Designing a minibinder against a Flavobacterium lipocalin-like protein

The target is a lipocalin-like domain-containing protein from an unclassified Flavobacterium.

Target sequence: MKRIISILILSSFLSFIACKNSTENEIRNKYIAEWKSTKKPIPYTATLKINNDNTYDFFSGACMSRSNSKGKWRIENDTIILNSFKPKNCCFLIVFGGNCEKYGKIGENHMFKKSFKDCDLKTEDLYDVFENTKFYIKNEKLVFKKSKVNDCQDLEEWNNDFVLGKTSMK

Starting binder: SRESLEKRIDALEEQLEKAKDVIEKNAPDDPRLREKYESMKSVYEAIKAAFEAGEEEKIPRRLINQIIATLALIVYIHQ

In silico complex, binder last:
């Protein structure tokens, strides 16, 4: 009787784990893709590649101004959450969506920081900082989910209208 | 809002002036830096024209922030 109960408990535990993994894989598969900005008359490109290995690659900009980022992602409550790696080299940072409490308002000198104190910049490329930055899928688009720290009084459009579509190419 | 976007465009104009001043003072003979500045100024003029025409949907708002950041980098490096 005790051995039969232990086998049933272990079997139920294994079934729960398998069901959870299948549901998680279905959600992950929705996000694993290359996501790209829609063309506009004023040229600008943003590309977010969500990889199966829990990493991402991000690029944004135009010819005269470029920004990139790499980091990790995870799923939480049907949303994807990004966290950028710390850059290895000295670069100038731009916080995705802003962070009014940590980095101040855009256009103020203290808003923009180097990746390391007192380092020498060797690139003119910016690095995008993602800090628990959230996106969700709506109508087959990847949509930025604004949080309180992104809601700056004078800079509401930091968060507005950042929407990416799946590319037709794998 | 339109008022918030106008403030963002004004911030871009201010940052353009700072970068212009730093380039003229500290790097007047750098043609690559001048070309980069003129390209960003041209994008600013397109953004402002679209804003004044009421065509705000043509403006990639993230681009404004990114150009401001690149101009701030130029000021930081050459100041």
């Amino acid at each position: 009787m005790k051995r039969i109960i232990s086998i049933l408990i272990l079997s139920s535990f294994l079934s729960f784990i398998a069901c959870k993994n299948s549901t998680e894989n279905e959600i992950r598969n929705k996000y694993i893709a290359e996501w790209k900005s829609t063309k506009k008359p004023i040229p600008y490109t943003a590309t977010l590649k969500i990889n199966n290995d829990n990493t991402y690659d991000f690029f944004s900009g135009a010819c005269m101004s470029r920004s990139n980022s790499k980091g990790k992602w995870r799923i939480e409550n049907d949303t994807i959450i990004l966290n950028s790696f710390k850059p290895k080299n000295c670069c100038f940072l731009i916080v995705f969506g802003g962070n009014c409490e940590k980095y101040g308002k855009i256009g103020e000198n203290h808003m923009f920081k180097k990746s390391f104190k007192d380092c020498d910049l060797k690139t003119e490329d910016l690095y995008d900082v993602f800090e628990n930055t959230k996106f969700y899928i709506k109508n087959e688009k990847l949509v930025f989910k604004k949080s309180k720290v992104n809601d700056c009084q004078d800079l509401e459009e930091w968060n507005n209208d950042f929407v990416l579509g799946k590319t037709s190419m794998k | 809002s339109r008022e918030s976007l106008e403030k963002r465009i004004d911030a871009l104009e201010e940052q353009l002036e700072k970068a212009k001043d730093v380039i003229e003072k500290n790097a007047p003979d750098d043609p690559r830096l001048r070309e980069k500045y003129e390209s960003m100024k041209s994008v600013y003029e397109a953004i402002k024209a679209a804003f004044e025409a009421g065509e705000e949907e043509k403006i990639p708002r993230r681009l404004i922030n990114q150009i401001i950041a690149t101009l701030a980098l130029i000021v930081y490096i050459h100041q």

Every structure and outcome here is a computer prediction, and none has been measured in the laboratory.

Trial 1. How does I59D+L63Q+A72G compare with the starting binder, the initial baseline?

Prediction: It ranks far lower. In the binder's loop, Asp59 reaches target Phe162, where isoleucine only grazed target Lys40 and Ile42. In helix 3, Gln63 keeps leucine's contact with target Tyr44 and adds Ile42, while Gly72 nearly loses target Phe112. Stripping out nonpolar side chains and putting flexible glycine in a helix could both be costly, but their effects cannot be separated.

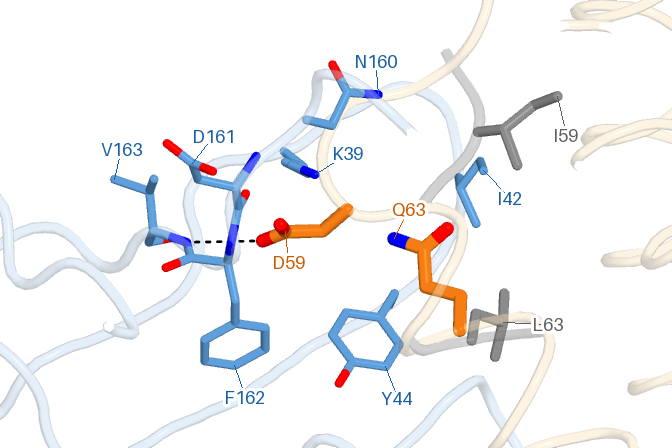
L63Q and I59D near target Ile42, Tyr44 and Phe162, with old side chains gray, new ones orange and target residues blue. Throughout, dashed lines are the polar contacts of just the one model drawn; the discussion ignores those that don't recur across predictions.

Trial 2. What does R61W+L63H do in helix 3?

Prediction: The modelled interaction gets weaker. Binder position 61 trades target Glu157 for Trp158, giving up a positive charge beside an acid. His63 stays against target Tyr44, touches Gly61 and hydrogen-bonds to the Pro43 backbone. Binder Arg8 loses target Trp158 and binder Arg62 loses Tyr44, so the new contacts may come at the expense of existing ones.

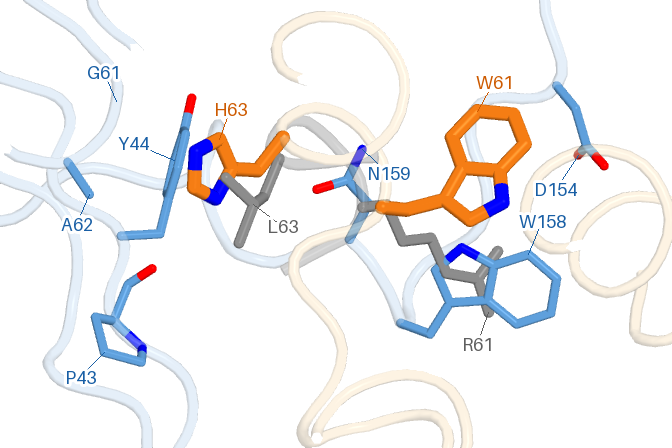
L63H and R61W with target Pro43, Tyr44, Gly61 and Trp158.

Trial 3. How does the binder fare with K58D+R62I+I68V?

Prediction: Computed binding goes down, even though loop residue Asp58 gains a salt bridge to target Lys40. Binder Ile62 keeps target Phe96 and Phe162 and adds Phe144, but lacks arginine's Tyr44 contact and salt bridge to Asp128. The shorter Val68 hardly reaches target Phe112. Binder Glu57 and Pro60 also let go of target Lys40, which may offset the new charge pair.

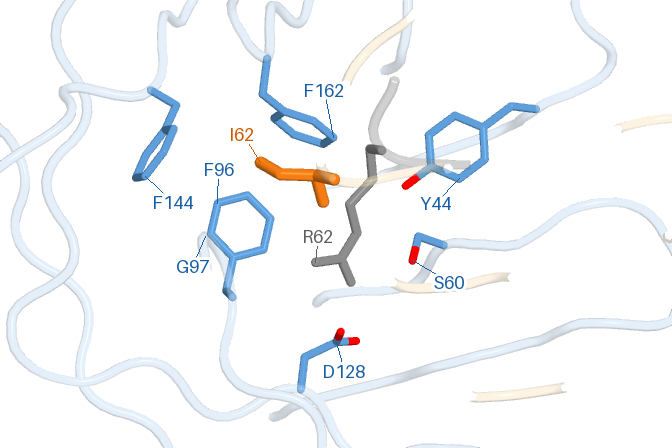
R62I among target Tyr44, Phe96, Asp128, Phe144 and Phe162.

Trial 4. Where does K36Q+L63Q+L73K rank?

Prediction: Below the baseline. In helix 2, Gln36 gives up lysine's salt bridge to target Glu124 and hydrogen-bonds to the Met64 backbone. Binder Gln63 keeps target Tyr44 and bonds to the Pro43 backbone. Binder Lys73 retains target Phe92, adds Leu121 and bonds to the Glu124 backbone. These hydrogen bonds may not repay the cost of putting polar groups where leucines met aromatic rings.

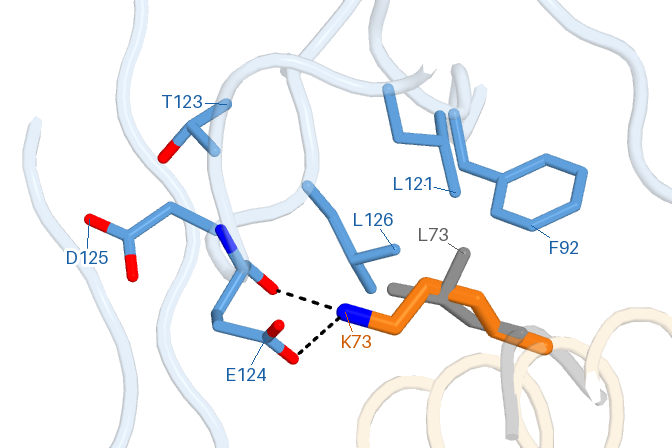
L73K beside target Phe92, Leu121 and Glu124.

Trial 5. What happens with K36Q+P60I+L73F?

Prediction: Computed binding is about the same, and the baseline stays. Binder Gln36 again loses the salt bridge to target Glu124. In the loop, Ile60 keeps proline's contacts with target Lys40 and Tyr44 but not Ile42. Binder Phe73 extends leucine's reach from target Phe92 and Glu124 to Leu121 and Thr123. This suggests that the Lys36 salt bridge is dispensable, unless the larger ring is making up for it.

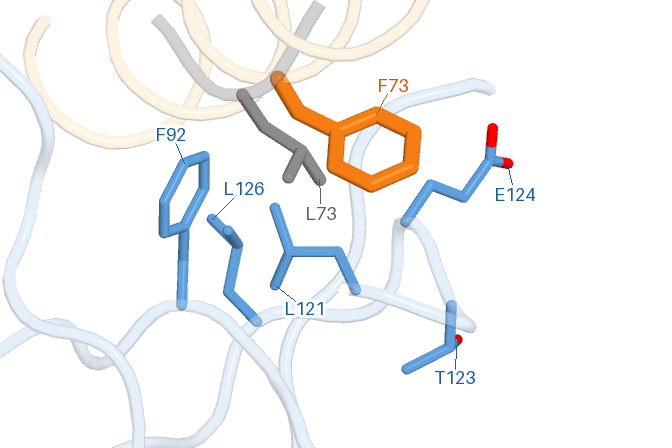
L73F with target Phe92, Leu121, Thr123 and Glu124.

Trial 6. What is the effect of M40Y+K58L?

Prediction: The rank is essentially unchanged, so neither change is kept. Met40 in helix 2 had no consistent target contact, whereas tyrosine lies against target Met64 and Ser65 and hydrogen-bonds to the Met64 backbone. Binder Leu58 touches target Pro41 as lysine did. The gains may be balanced by the binder's loop, where Glu57 and Pro60 lose target Lys40.

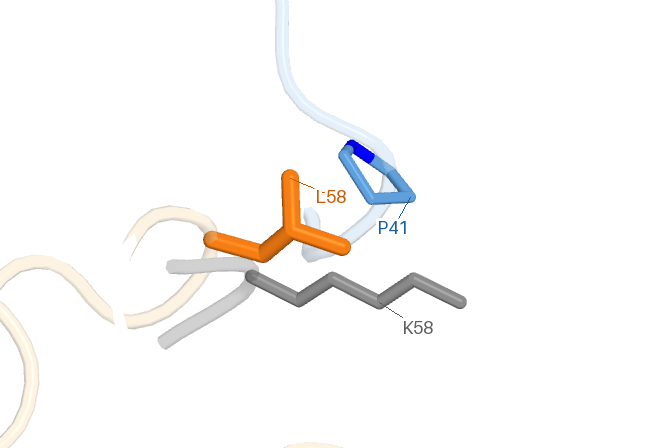
K58L next to target Pro41.

Trial 7. How does R32K+I59L compare with the baseline?

Prediction: The modelled interaction weakens. Arg32 in helix 2 formed a salt bridge with target Glu124, and the shorter lysine finds no lasting partner despite having the same charge. Binder Leu59, like isoleucine, only brushes target Ile42, and binder Glu57 loses its bond to target Lys40. The missing salt bridge is a plausible cause, though R32K is not tested alone.

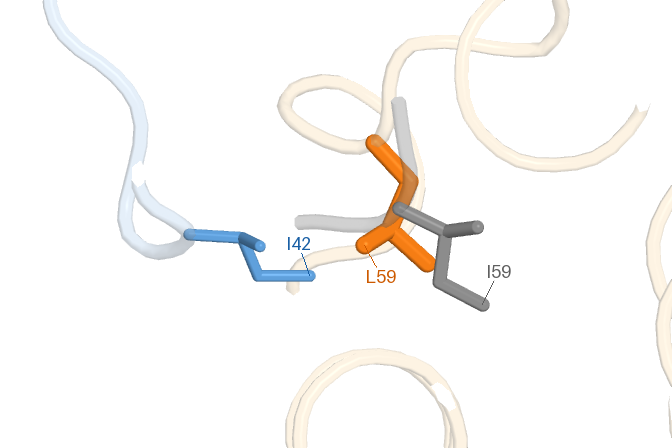
I59L near target Ile42.

Trial 8. What comes of R62F+I68V?

Prediction: Computed binding holds roughly steady, leaving the baseline in place. Binder Phe62 loses target Tyr44 and the Asp128 salt bridge, but nestles against Phe96, Gly97, Phe144 and Phe162. Binder Val68 maintains contact with target Phe112 this time. An aromatic ring may suit this phenylalanine cluster well enough to replace arginine, and I68V alone seems unlikely to explain trial 3.

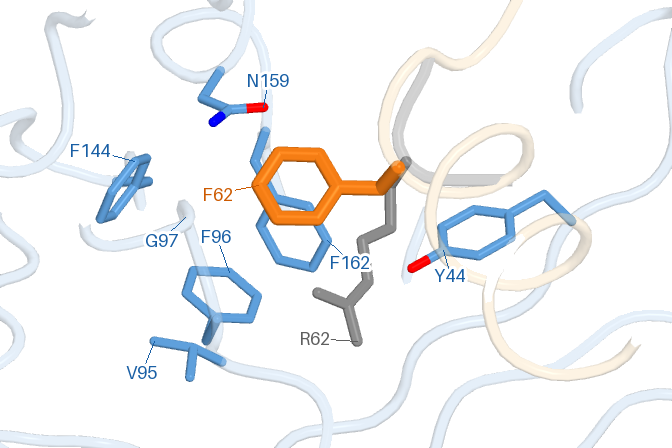
R62F among target Phe96, Gly97, Phe144 and Phe162.

Trial 9. Where does L5H+E57D+Q66Y place the design?

Prediction: Far lower. Binder position 5, in helix 1, makes no sustained contact before or after, and Asp57 loses glutamate's backbone hydrogen bond with target Lys40. In helix 3, Tyr66 gives up glutamine's bonds to target Ser60, touches Ser67, Ile94 and Leu126, and hydrogen-bonds to Asp128. Binder Ala46 and Pro60 lose target Ile42, and binder Ala72 loses Phe112, suggesting that the bulky ring may shift the binder.

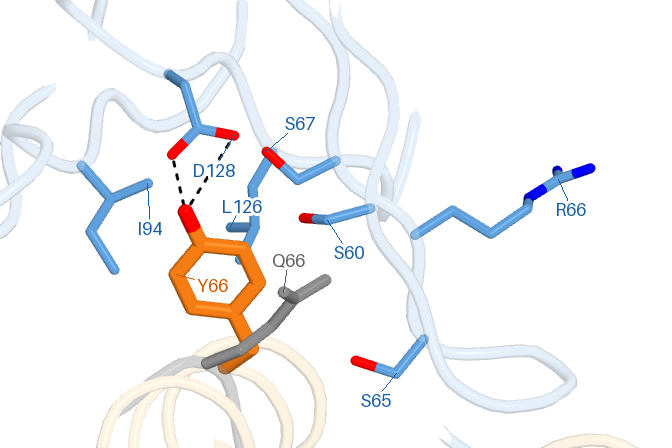
Q66Y with target Ser60, Ser65, Ile94, Leu126 and Asp128.

Trial 10. What does K58A+P60V+T70E do?

Prediction: Computed binding drops. Binder Ala58 still touches target Pro41, but Val60 keeps only Tyr44, losing Lys40 and Ile42. In helix 3, Glu70 preserves threonine's hydrogen bond to target Ser65, adds one to the Arg66 backbone and meets Leu126. Either a looser loop or a charge against that leucine could account for the drop.

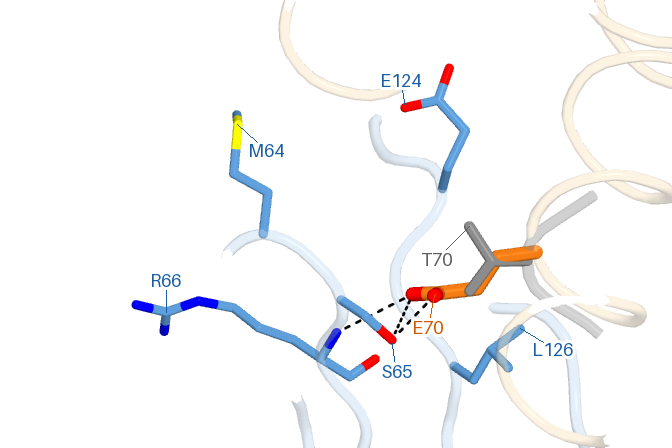
T70E beside target Ser65, Arg66 and Leu126.

Trial 11. How does R8Q+Q66L+T70S fare?

Prediction: The modelled interaction gets stronger, and this becomes the baseline. In helix 1, Gln8 keeps target Glu157 but loses arginine's contacts with Ile106 and Trp158. Binder Leu66 exchanges glutamine's hydrogen bonds to target Ser60 for close contact with Gly61, Ser65 and Leu126, retaining the backbone bond to Ser65. Binder Ser70 hydrogen-bonds to target Ser65 as threonine did. Leucine may fill this partly nonpolar site without tyrosine's bulk, but the gain belongs to the three changes together.

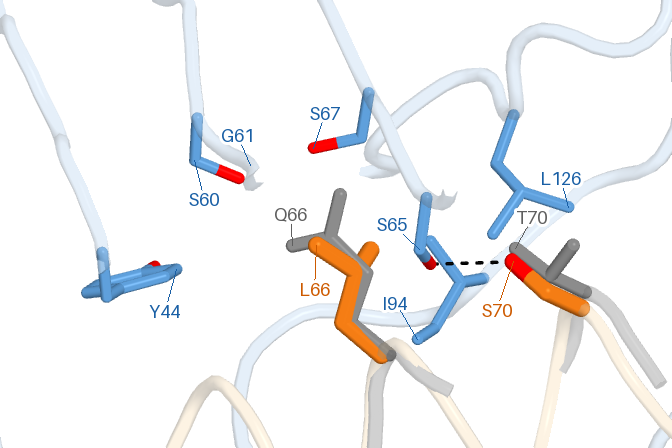
Q66L and T70S with target Ser60, Gly61, Ser65 and Leu126.

Trial 12. What happens when V43I+R62N is added?

Prediction: Computed binding goes up, and both changes join the baseline. Val43 in helix 2 scarcely reached target Ile42, while the longer isoleucine rests against Ala62 and Cys63, perhaps filling a gap. Binder Asn62 keeps target Tyr44 and Phe162 but loses Phe96 and the Asp128 salt bridge, so its own contacts do not explain a gain. Elsewhere, binder Lys18 gains a hydrogen bond to target Asn109.

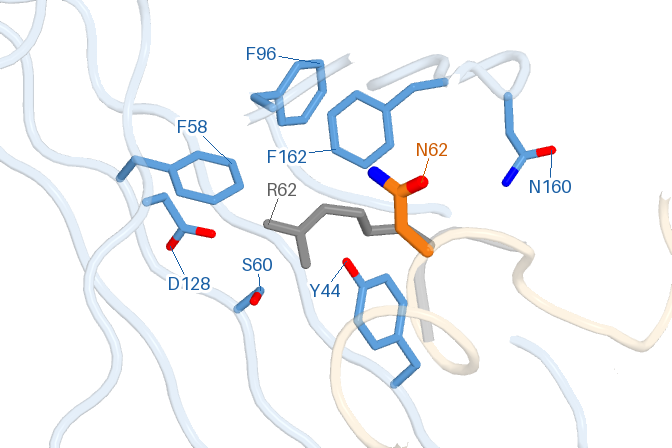
R62N among target Tyr44, Phe96, Asp128 and Phe162.

Trial 13. What is the effect of A50K+E57K+L63E?

Prediction: The modelled interaction becomes much weaker. In helix 2, Lys50 reaches target Pro41, where alanine skimmed Ile42. Binder Lys57 loses the backbone bond with target Lys40, and binder Glu63 forms a salt bridge with that lysine while staying against Tyr44. An acid may be a poor substitute for leucine beside this ring, and the added lysines may be unwelcome near target Lys40.

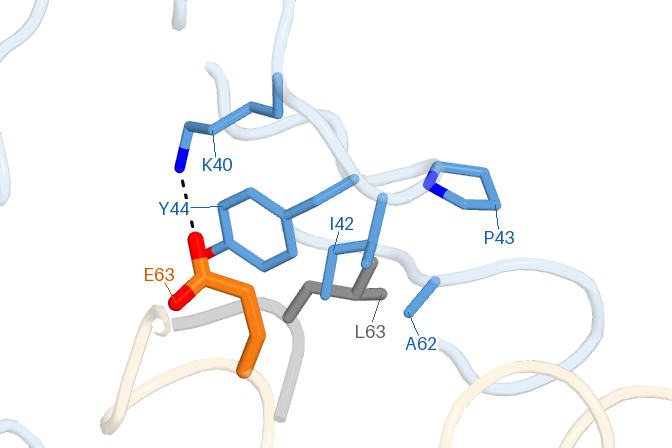
L63E with target Lys40, Ile42 and Tyr44.

Trial 14. How does S4N+I43Y+E57S rank?

Prediction: About level with the baseline, which is retained. Binder position 4, in helix 1, has only glancing contact either way. Binder Tyr43 keeps target Ala62 and Cys63, adds Ile42 and Pro43, and hydrogen-bonds to the Pro43 backbone. Binder Ser57 loses its backbone bond with target Lys40. Position 43 appears to have room for a ring, and that bond seems not to be essential.

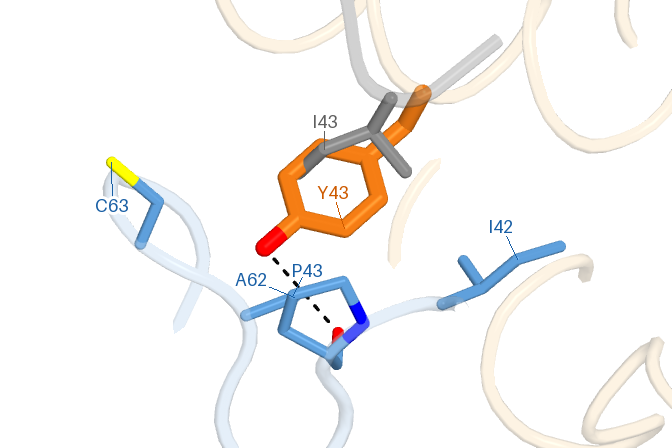
I43Y against target Ile42, Pro43, Ala62 and Cys63.

Trial 15. What does K58R+L63F do?

Prediction: Computed binding falls sharply. Binder Arg58 touches target Pro41 just as lysine did. Binder Phe63 adds target Ile42, Gly61 and Ala62 to leucine's Tyr44 contact, while binder Lys18 and Glu57 lose their hydrogen bonds to the target. The ring may crowd the site, suggesting that shape matters here as well as nonpolar character.

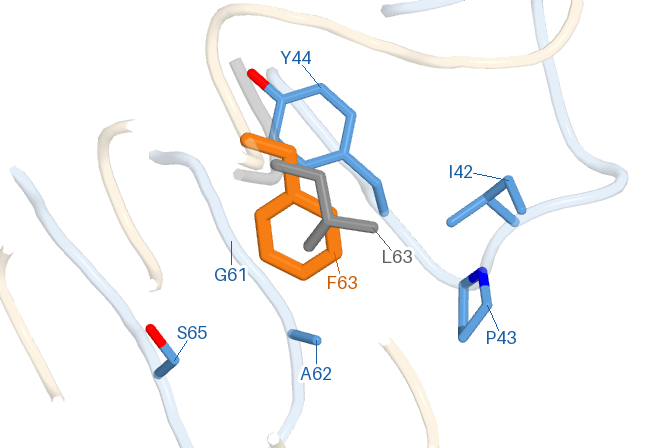
L63F among target Ile42, Tyr44, Gly61 and Ala62.

The best design overall comes from trial 12. It carries R8Q+V43I+R62N+Q66L+T70S and ranks above the start, with a confidently predicted interface.

Final binder: SRESLEKQIDALEEQLEKAKDVIEKNAPDDPRLREKYESMKSIYEAIKAAFEAGEEEKIPRNLINLIIASLALIVYIHQ

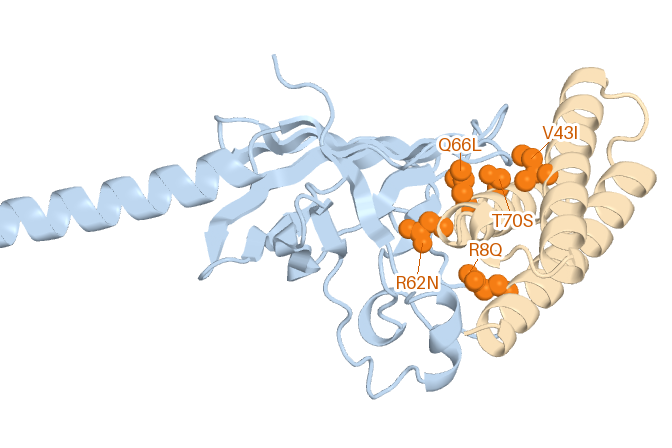
The final complex, with the target pale blue, the binder pale orange and side chains that differ from the start as orange spheres.

What does this target want from a binder? The predictions favor a largely nonpolar face on helix 3, with Leu63 against target Tyr44, Leu66 against Gly61 and Ser65, Ile68, Ala69 and Ala72 against Phe112, and Leu73 against Phe92 and Leu121. A small hydroxyl side chain at binder position 70 suits target Ser65, and position 62 accepts asparagine, arginine or phenylalanine beside target Phe162. On helix 2, they favor isoleucine at 43 against target Ala62 and Cys63, and arginine at 32 to pair with target Glu124.

The predictions argue most consistently against replacing binder Leu63, since every design with a polar, charged or aromatic substitute ranks lower. They also caution against tyrosine at 66, glutamate at 70, glycine at 72 and lysine at 32 or 73. Each of these was tried alongside other changes, so the position-by-position preferences remain inferences.